Interviewer: A loop of the target, a Bacteroidota UDP-glucose 4-epimerase, presents a phenylalanine to our nanobody.

The target sequence: MKRVDATDKAKNLIQQLKEKHGDLMFYQAGGCCEGTQPQCFRKGEFYLRYKDVCIGTIEDIEFWVDKDLFEYWKHAHFELDVIDAIGAGGFSLEVPLGKTFKVNYRIFTQDEINLLDEVKLNT

The starting nanobody: QVQLVESGGGLVQAEGSLRLSCLVSGDVGIIYFMGWYRQAPGKQREFVARISYKGDTLYADSVRGRFTISKDNSKKTLYLQMGSLQPEDTAVYYCRLASRGDYWGQGTQVTVSS

The predicted pose of the binder on its target:
């Protein structure tokens, strides 16, 4: 059972960003609540902390999550989507294009939890 | 306490140049990104440029080729070299820093006369 997936709109934007910038990475910052947006960077642009968690890949691009966020949300499915927005995305690669990545969350069923893919830790 | 202090703004004629500086003081930890935003009167604040801790840059299309972002880690200072300035570049320019927290400067006015 995959922990992260993407809409077709998000996959299309990812291909545009790959063509423009090369290899990419995603990072979802931590917080007590939902509301921080995922960010897209060139691979290696973001400094990953010890034990940050790769929850899977989208189009062969690793999706990293803050270690503390993962502890709170390890039973949620992350669906990467994109919206049209100006001034919302911080320092993310899609910002100059007038777009912003977002995540739609849902909680896994108990059966899905038993089948979850293993994560990769930054060590 | 973390403080970001911009300087280098002012009045300049069209086609002129300015160099903005942003001094970072206080204990910020690891700085992931530093960058510049701007806000013209009556408009939303917009992205200008940013630089990663490894030096990778990103520019808004409206400034690419005219502005250059750089940093000096030893001085904890971010720079924006602005060339070929036009009246539409008139704005308050804000320094922004992303670390463990998200920090903003108070801004510096840039005015480009025609």
């Amino acid at each position: 059972m995959k922990r992260v997936d993407a809409t077709d709109k998000a996959k299309n934007l990812i291909q545009q960003l790959k063509e423009k910038h090369g290899d990419l990475m995603f990072y979802q910052a931590g917080g007590c609540c939902e509301g921080t947006q995922p960010q897209c960077f060139r691979k290696g642009e973001f400094y990953l902390r010890y034990k940050d968690v790769c929850i899977g890949t989208i189009e062969d691009i690793e999706f990293w999550v803050d270690k503390d966020l993962f502890e709170y949300w390890k039973h949620a499915h992350f669906e990467l989507d994109v919206i049209d927005a100006i001034g919302a995305g911080g320092f993310s690669l899609e910002v100059p294009l007038g777009k912003t990545f977002k995540v739609n969350y849902r909680i896994f069923t108990q059966d899905e939890i038993n089948l979850l893919d293993e994560v990769k830790l930054n060590t | 306490q973390v403080q970001l202090v911009e300087s280098g703004g002012g009045l300049v004629q069209a086609e002129g140049s300015l160099r903005l500086s942003c001094l970072v003081s206080g204990d910020v930890g690891i700085i992931y990104f530093m960058g510049w935003y701007r806000q013209a009167p009556g408009k939303q604040r917009e992205f200008v440029a940013r630089i990663s801790y490894k030096g990778d840059t990103l520019y808004a299309d409206s400034v690419r080729g005219r502005f250059t972002i750089s940093k000096d880690n030893s001085k904890k200072t971010l720079y924006l070299q602005m060339g070929s300035l036009q009246p539409e570049d008139t704005a308050v320019y804000y320094c922004r820093l992303a670390s463990r927290g998200d920090y903003w400067g108070q801004g510096t006015q840039v005015t480009v006369s025609s």

What surrounds that ring?

Designer: It is the target's Phe91, and the nanobody's Phe33, Tyr37, Arg50, Arg96 and Ala98 lie against it. Numbering is sequential along each chain, without an antibody scheme. All structures and binding outcomes here are computed, and none has been measured.

Interviewer: The first trial puts isoleucine in place of Phe33, a CDR1 residue touching the target's Phe41 and Phe91. What happens?

Designer: Predicted binding is greatly reduced. Isoleucine reaches both rings, but the nanobody's Arg50 loses its hydrogen bond to Phe91's backbone. A branched side chain probably fits here less well than a flat ring.

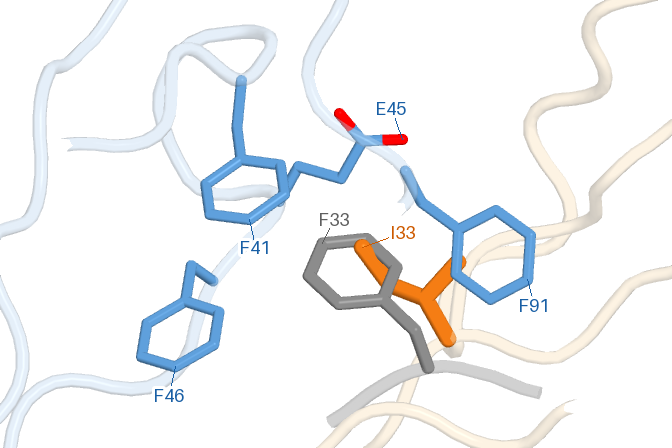
Isoleucine (orange) in place of Phe33 (gray), with target Phe41 and Phe91 in blue. Dashes in these pictures mark polar contacts in a single prediction; only those that persist from model to model count as bonds in the text.

Interviewer: And serine in place of Leu58, which in CDR2 rests on the target's Leu93 and Pro96?

Designer: That scores far below the incumbent, our best design so far. No reliable pose emerges, suggesting that this greasy patch needs a hydrophobic partner.

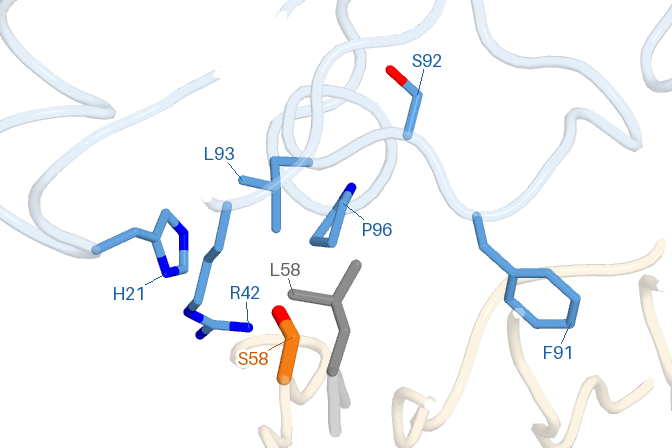
Serine in place of Leu58, near target Leu93 and Pro96.

Interviewer: What about alanine in place of the nanobody's Gly35, which only grazes target Phe91?

Designer: Predicted affinity is much lower, and the docking becomes uncertain. There may be no room for even a methyl group.

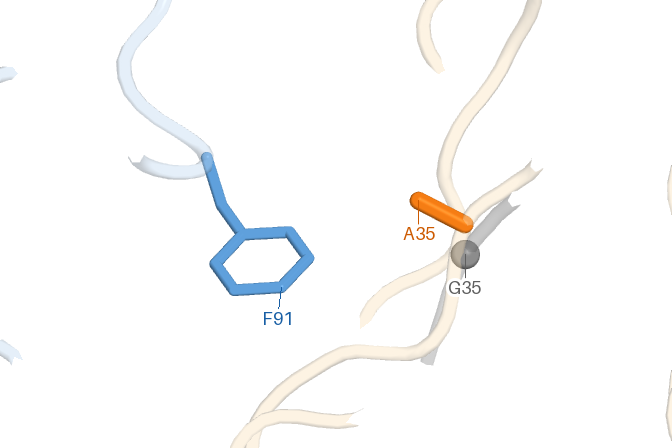
Alanine in place of Gly35, near target Phe91.

Interviewer: Next is phenylalanine in place of Ile30, a CDR1 contact for target Tyr47.

Designer: It outperforms the incumbent in silico and is kept. The partner is still Tyr47, which a ring plausibly covers more broadly.

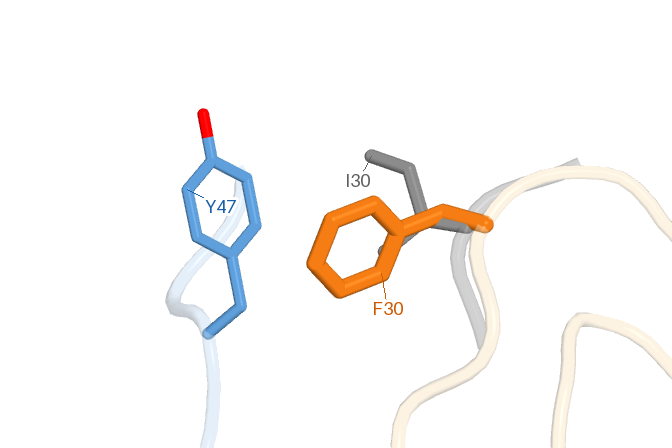
Phenylalanine in place of Ile30, beside target Tyr47.

Interviewer: How about glycine in place of Ser52, which leans on target Glu45 from CDR2?

Designer: Predicted binding is reduced. Glycine keeps no lasting contact with the target and may also loosen the loop.

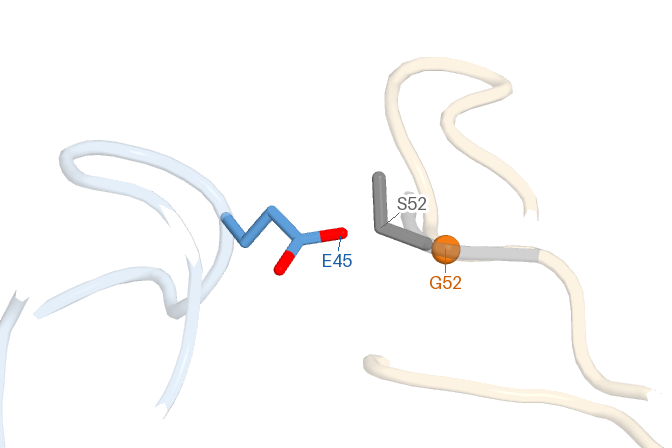
Glycine in place of Ser52, near target Glu45.

Interviewer: And aspartate in place of Tyr32, whose ring meets the target's Phe46 and Tyr47?

Designer: Predicted affinity is higher, so this becomes the incumbent. Aspartate still touches Phe46, hydrogen-bonds to Tyr47's backbone and forms a salt bridge with target Arg49. Answering that positive charge seems worth more than the ring.

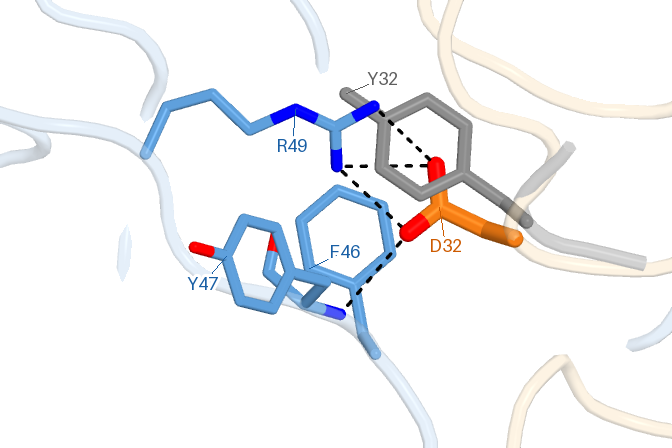
Aspartate in place of Tyr32, with target Phe46, Tyr47 and Arg49.

Interviewer: Now asparagine in place of Tyr53. That CDR2 tyrosine touches target Glu45, Phe46 and Tyr47, and hydrogen-bonds to Gly44's backbone.

Designer: Predicted binding is essentially unchanged, and the incumbent stays. Asparagine retains only Tyr47, but the nanobody's Lys54 settles against Gly44 and Tyr47, perhaps compensating.

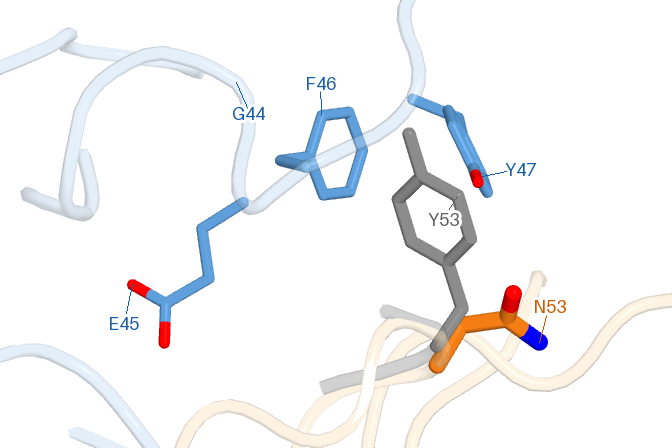
Asparagine in place of Tyr53, along target Gly44 to Tyr47.

Interviewer: Then CDR3 takes tyrosine in place of Ala98, which touches target Phe91, and tyrosine in place of Asp102, which has no consistent partner.

Designer: The pair scores above the incumbent, and both carry forward. Each tyrosine meets the target's Phe91 and hydrogen-bonds to its Gln39. Tyr98 also reaches Phe46, while Tyr102 covers target Glu34, Gly35 and Gly90 and bonds to Phe91's backbone. Tyrosines likely suit this mix of rings and polar groups, though the trial cannot divide the credit.

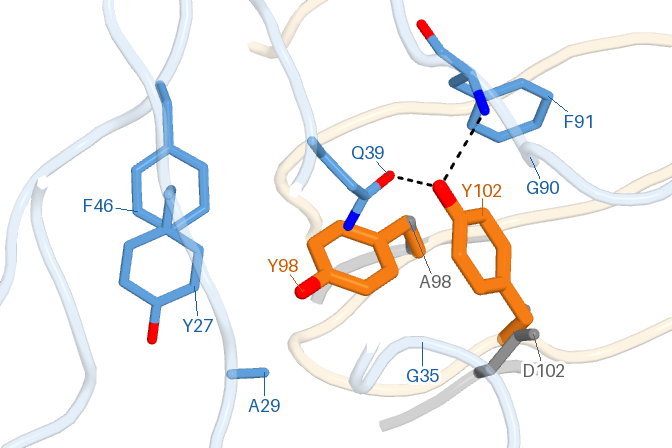
Tyrosines in place of Ala98 and Asp102, around target Gln39, Phe46 and Phe91.

Interviewer: What of phenylalanine in place of Tyr53, currently against target Glu45, Phe46 and Tyr47?

Designer: It scores level with the incumbent and isn't kept. Only the Tyr47 contact remains, so the hydroxyl appears dispensable.

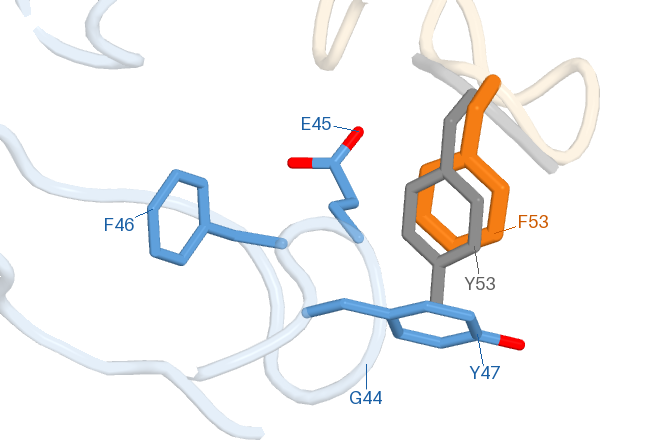
Phenylalanine in place of Tyr53, along target Gly44 to Tyr47.

Interviewer: Take tyrosine in place of Asp32 together with asparagine in place of Tyr98. The aspartate touches target Phe46 and pairs with Arg49, while Tyr98 engages Gln39, Phe46 and Phe91.

Designer: The combination underperforms in silico. Tyr32 lies on Phe46 and Tyr47 without the salt bridge, and Asn98 keeps only Phe91. Both losses could matter, although only position 32 has been compared alone.

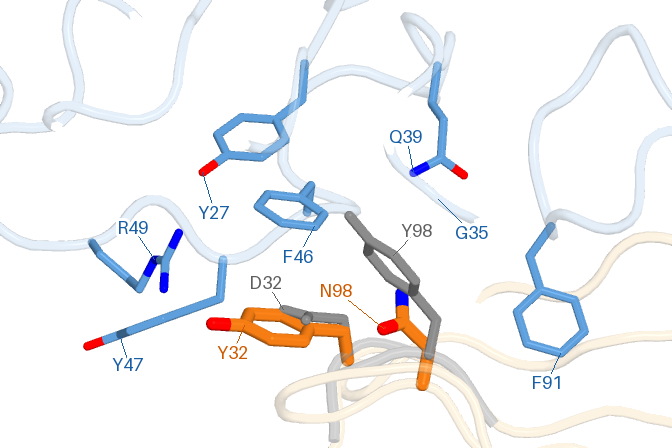
Tyrosine in place of Asp32 and asparagine in place of Tyr98, with target Gln39, Phe46, Arg49 and Phe91.

Interviewer: And asparagine in place of Phe33, now touching target Phe41, Glu45 and Phe91?

Designer: Predicted affinity is lower. Asparagine reaches just Phe91, and the nanobody's Tyr98 lets go of Gln39 and Phe91. As with isoleucine, the missing ring is the likely cause.

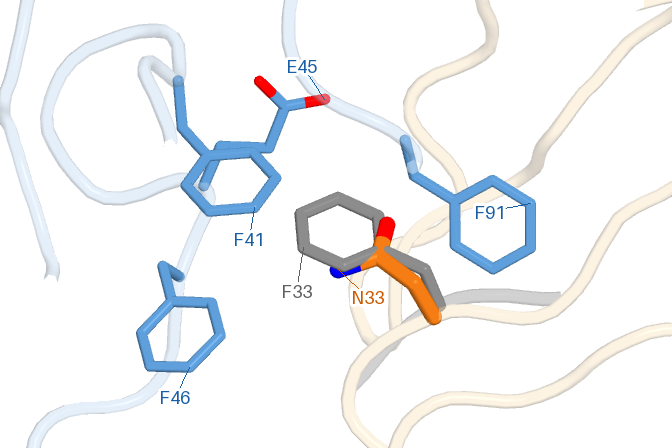
Asparagine in place of Phe33, with target Phe41, Glu45 and Phe91.

Interviewer: Asp56 in CDR2 sits against target Glu45, a like charge. What does arginine in place of Asp56 do?

Designer: Predicted binding is about the same, so aspartate stays. Arginine touches Glu45 but also the target's Arg42, apparently trading one repulsion for another.

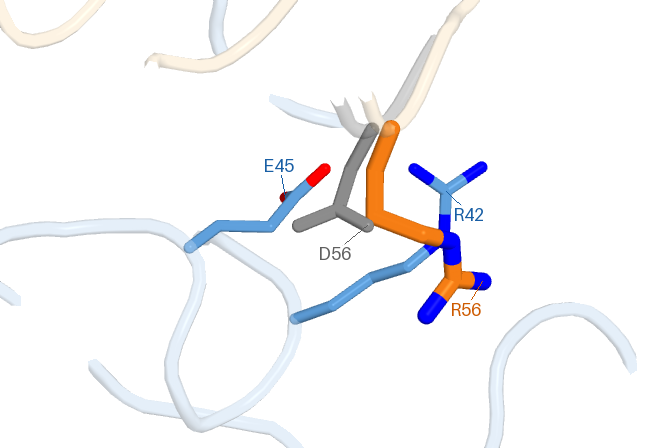
Arginine in place of Asp56, with target Arg42 and Glu45.

Interviewer: Next come glutamine in place of Phe30, which covers target Tyr47 and Arg49, and tyrosine in place of the nanobody's Gly35, at the edge of Phe91.

Designer: Together they score far below the incumbent, with no dependable pose. Crowding at 35 is a suspect, given the alanine result, but losing Phe30 may contribute.

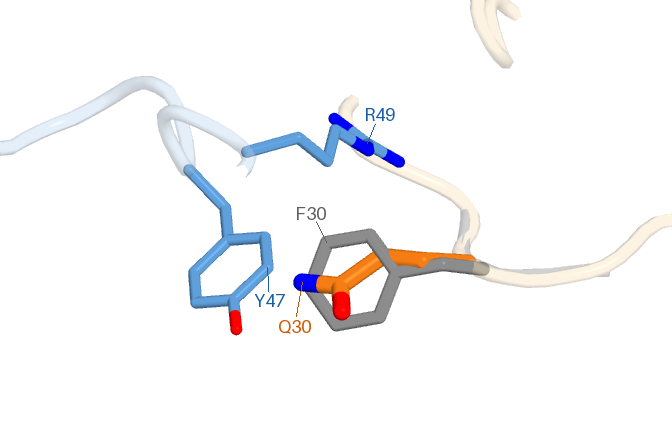
Glutamine in place of Phe30, near target Tyr47 and Arg49.

Interviewer: What about isoleucine in place of Tyr53, with its contacts to target Glu45, Phe46 and Tyr47?

Designer: Predicted affinity hardly moves, and tyrosine remains. Isoleucine, like asparagine and phenylalanine, holds only Tyr47, so the other contacts seem to add little.

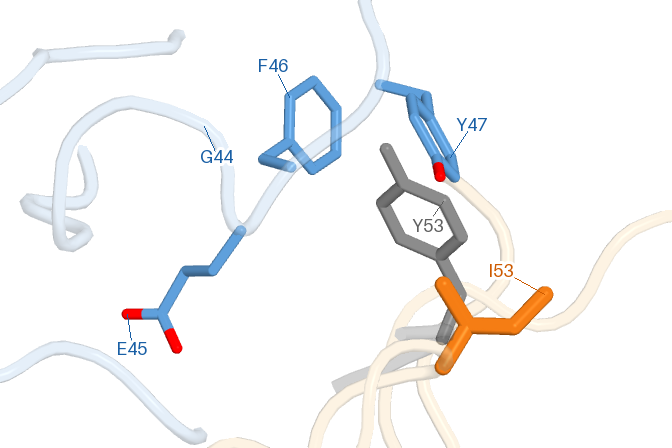
Isoleucine in place of Tyr53, along target Gly44 to Tyr47.

Interviewer: Consider serine in place of Arg50. This CDR2 arginine, though near the target's positive Arg42, forms a salt bridge with Glu45, touches Phe91 and bonds to its backbone.

Designer: Predicted binding is reduced. Serine touches Phe91 but makes neither polar link, and those probably outweigh any repulsion from Arg42.

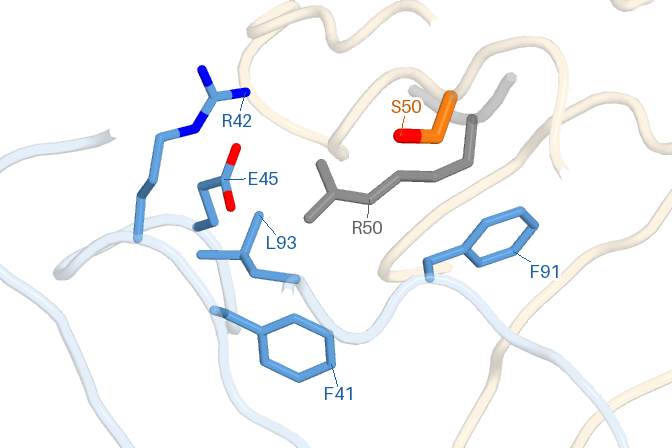
Serine in place of Arg50, with target Arg42, Glu45 and Phe91.

Interviewer: And leucine in place of Tyr102, which spans the target's Glu34, Gly35, Gln39, Gly90 and Phe91?

Designer: It scores below the incumbent. Leucine keeps Gly35, Gly90 and Phe91, but cannot hydrogen-bond to Gln39 or Phe91's backbone, and the nanobody's Tyr98 loses its Gln39 bond too. Hydrophobic bulk alone seems insufficient.

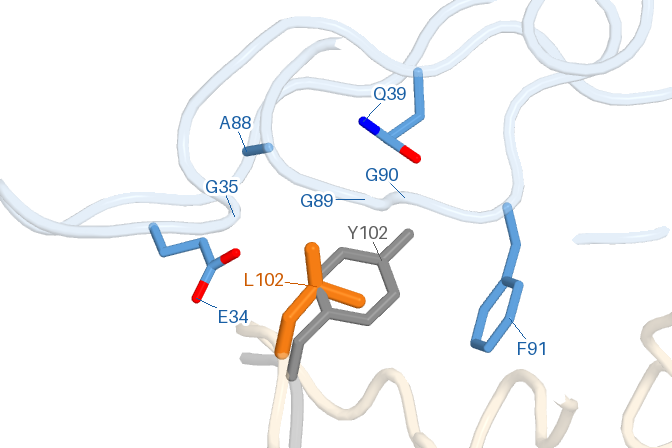
Leucine in place of Tyr102, with target Gly35, Gln39, Gly90 and Phe91.

Interviewer: How does threonine in place of Arg50, the link to target Glu45 and Phe91, fare?

Designer: It underperforms badly in silico. Only packing against Phe91 survives, and the nanobody's Phe47 slips off Phe91 and Val95. The contacts don't clearly explain why the drop exceeds serine's.

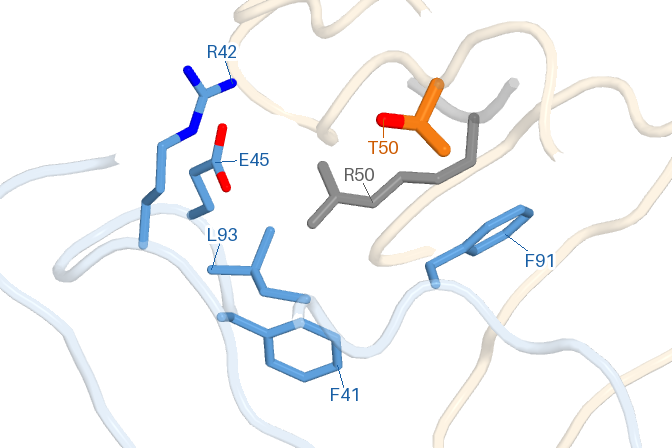
Threonine in place of Arg50, with target Arg42, Glu45 and Phe91.

Interviewer: And glycine in place of Arg50, at those same contacts?

Designer: Predicted affinity is far lower. Glycine scarcely brushes target Phe91. Every replacement gives up the salt bridge and backbone bond, suggesting that arginine's reach and charge matter.

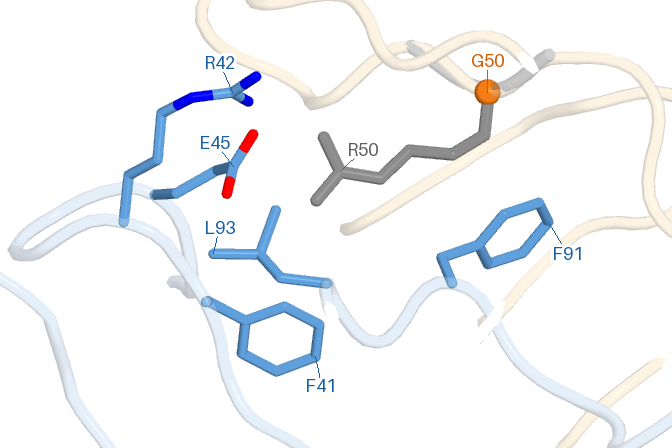
Glycine in place of Arg50, with target Arg42, Glu45 and Phe91.

Interviewer: What about glutamate in place of Asp56, beside target Glu45?

Designer: Predicted binding is unchanged, or nearly so, and the incumbent stands. The contact and the like-charge pairing both persist, so extra length seems immaterial.

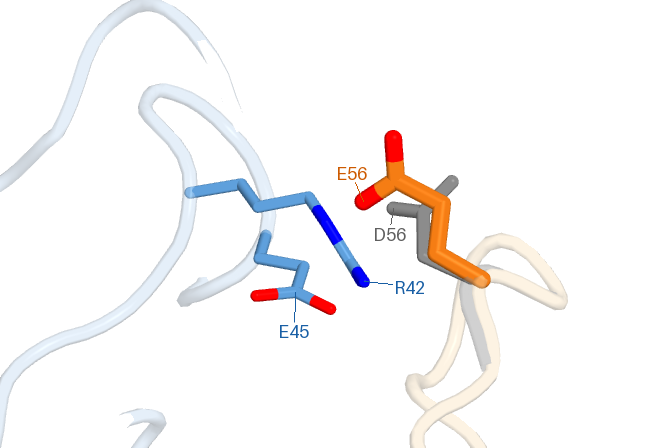
Glutamate in place of Asp56, with target Arg42 and Glu45.

Interviewer: Which design comes out best overall?

Designer: The one carrying the Phe30, Asp32, Tyr98 and Tyr102 mutations. It scores far above the start, with a confidently predicted interface.

Its sequence: QVQLVESGGGLVQAEGSLRLSCLVSGDVGFIDFMGWYRQAPGKQREFVARISYKGDTLYADSVRGRFTISKDNSKKTLYLQMGSLQPEDTAVYYCRLYSRGYYWGQGTQVTVSS

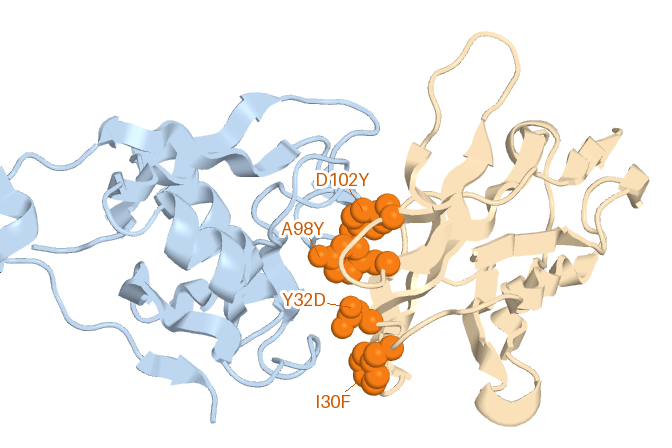
The final complex, with the target pale blue, the nanobody pale orange and the changed side chains as orange spheres.

Interviewer: So what does this target want from a binder?

Designer: The predictions favor aromatic rings around its Phe91: phenylalanine at nanobody position 33, and tyrosines at 98 and 102 that also hydrogen-bond to target Gln39. They favor arginine at 50 for target Glu45 and Phe91's backbone, aspartate at 32 for Arg49, phenylalanine at 30 for Tyr47, and leucine at 58 for Leu93 and Pro96. The nanobody's framework residues Tyr37 and Phe47 also touch Phe91, but are untested.

Positions 53 and 56 tolerate the mutations tried, without predicted gain. The modelling argues against adding a side chain at 35, removing the one at 52, shortening Arg50, giving up the rings at 33 or 102, or making 58 small and polar.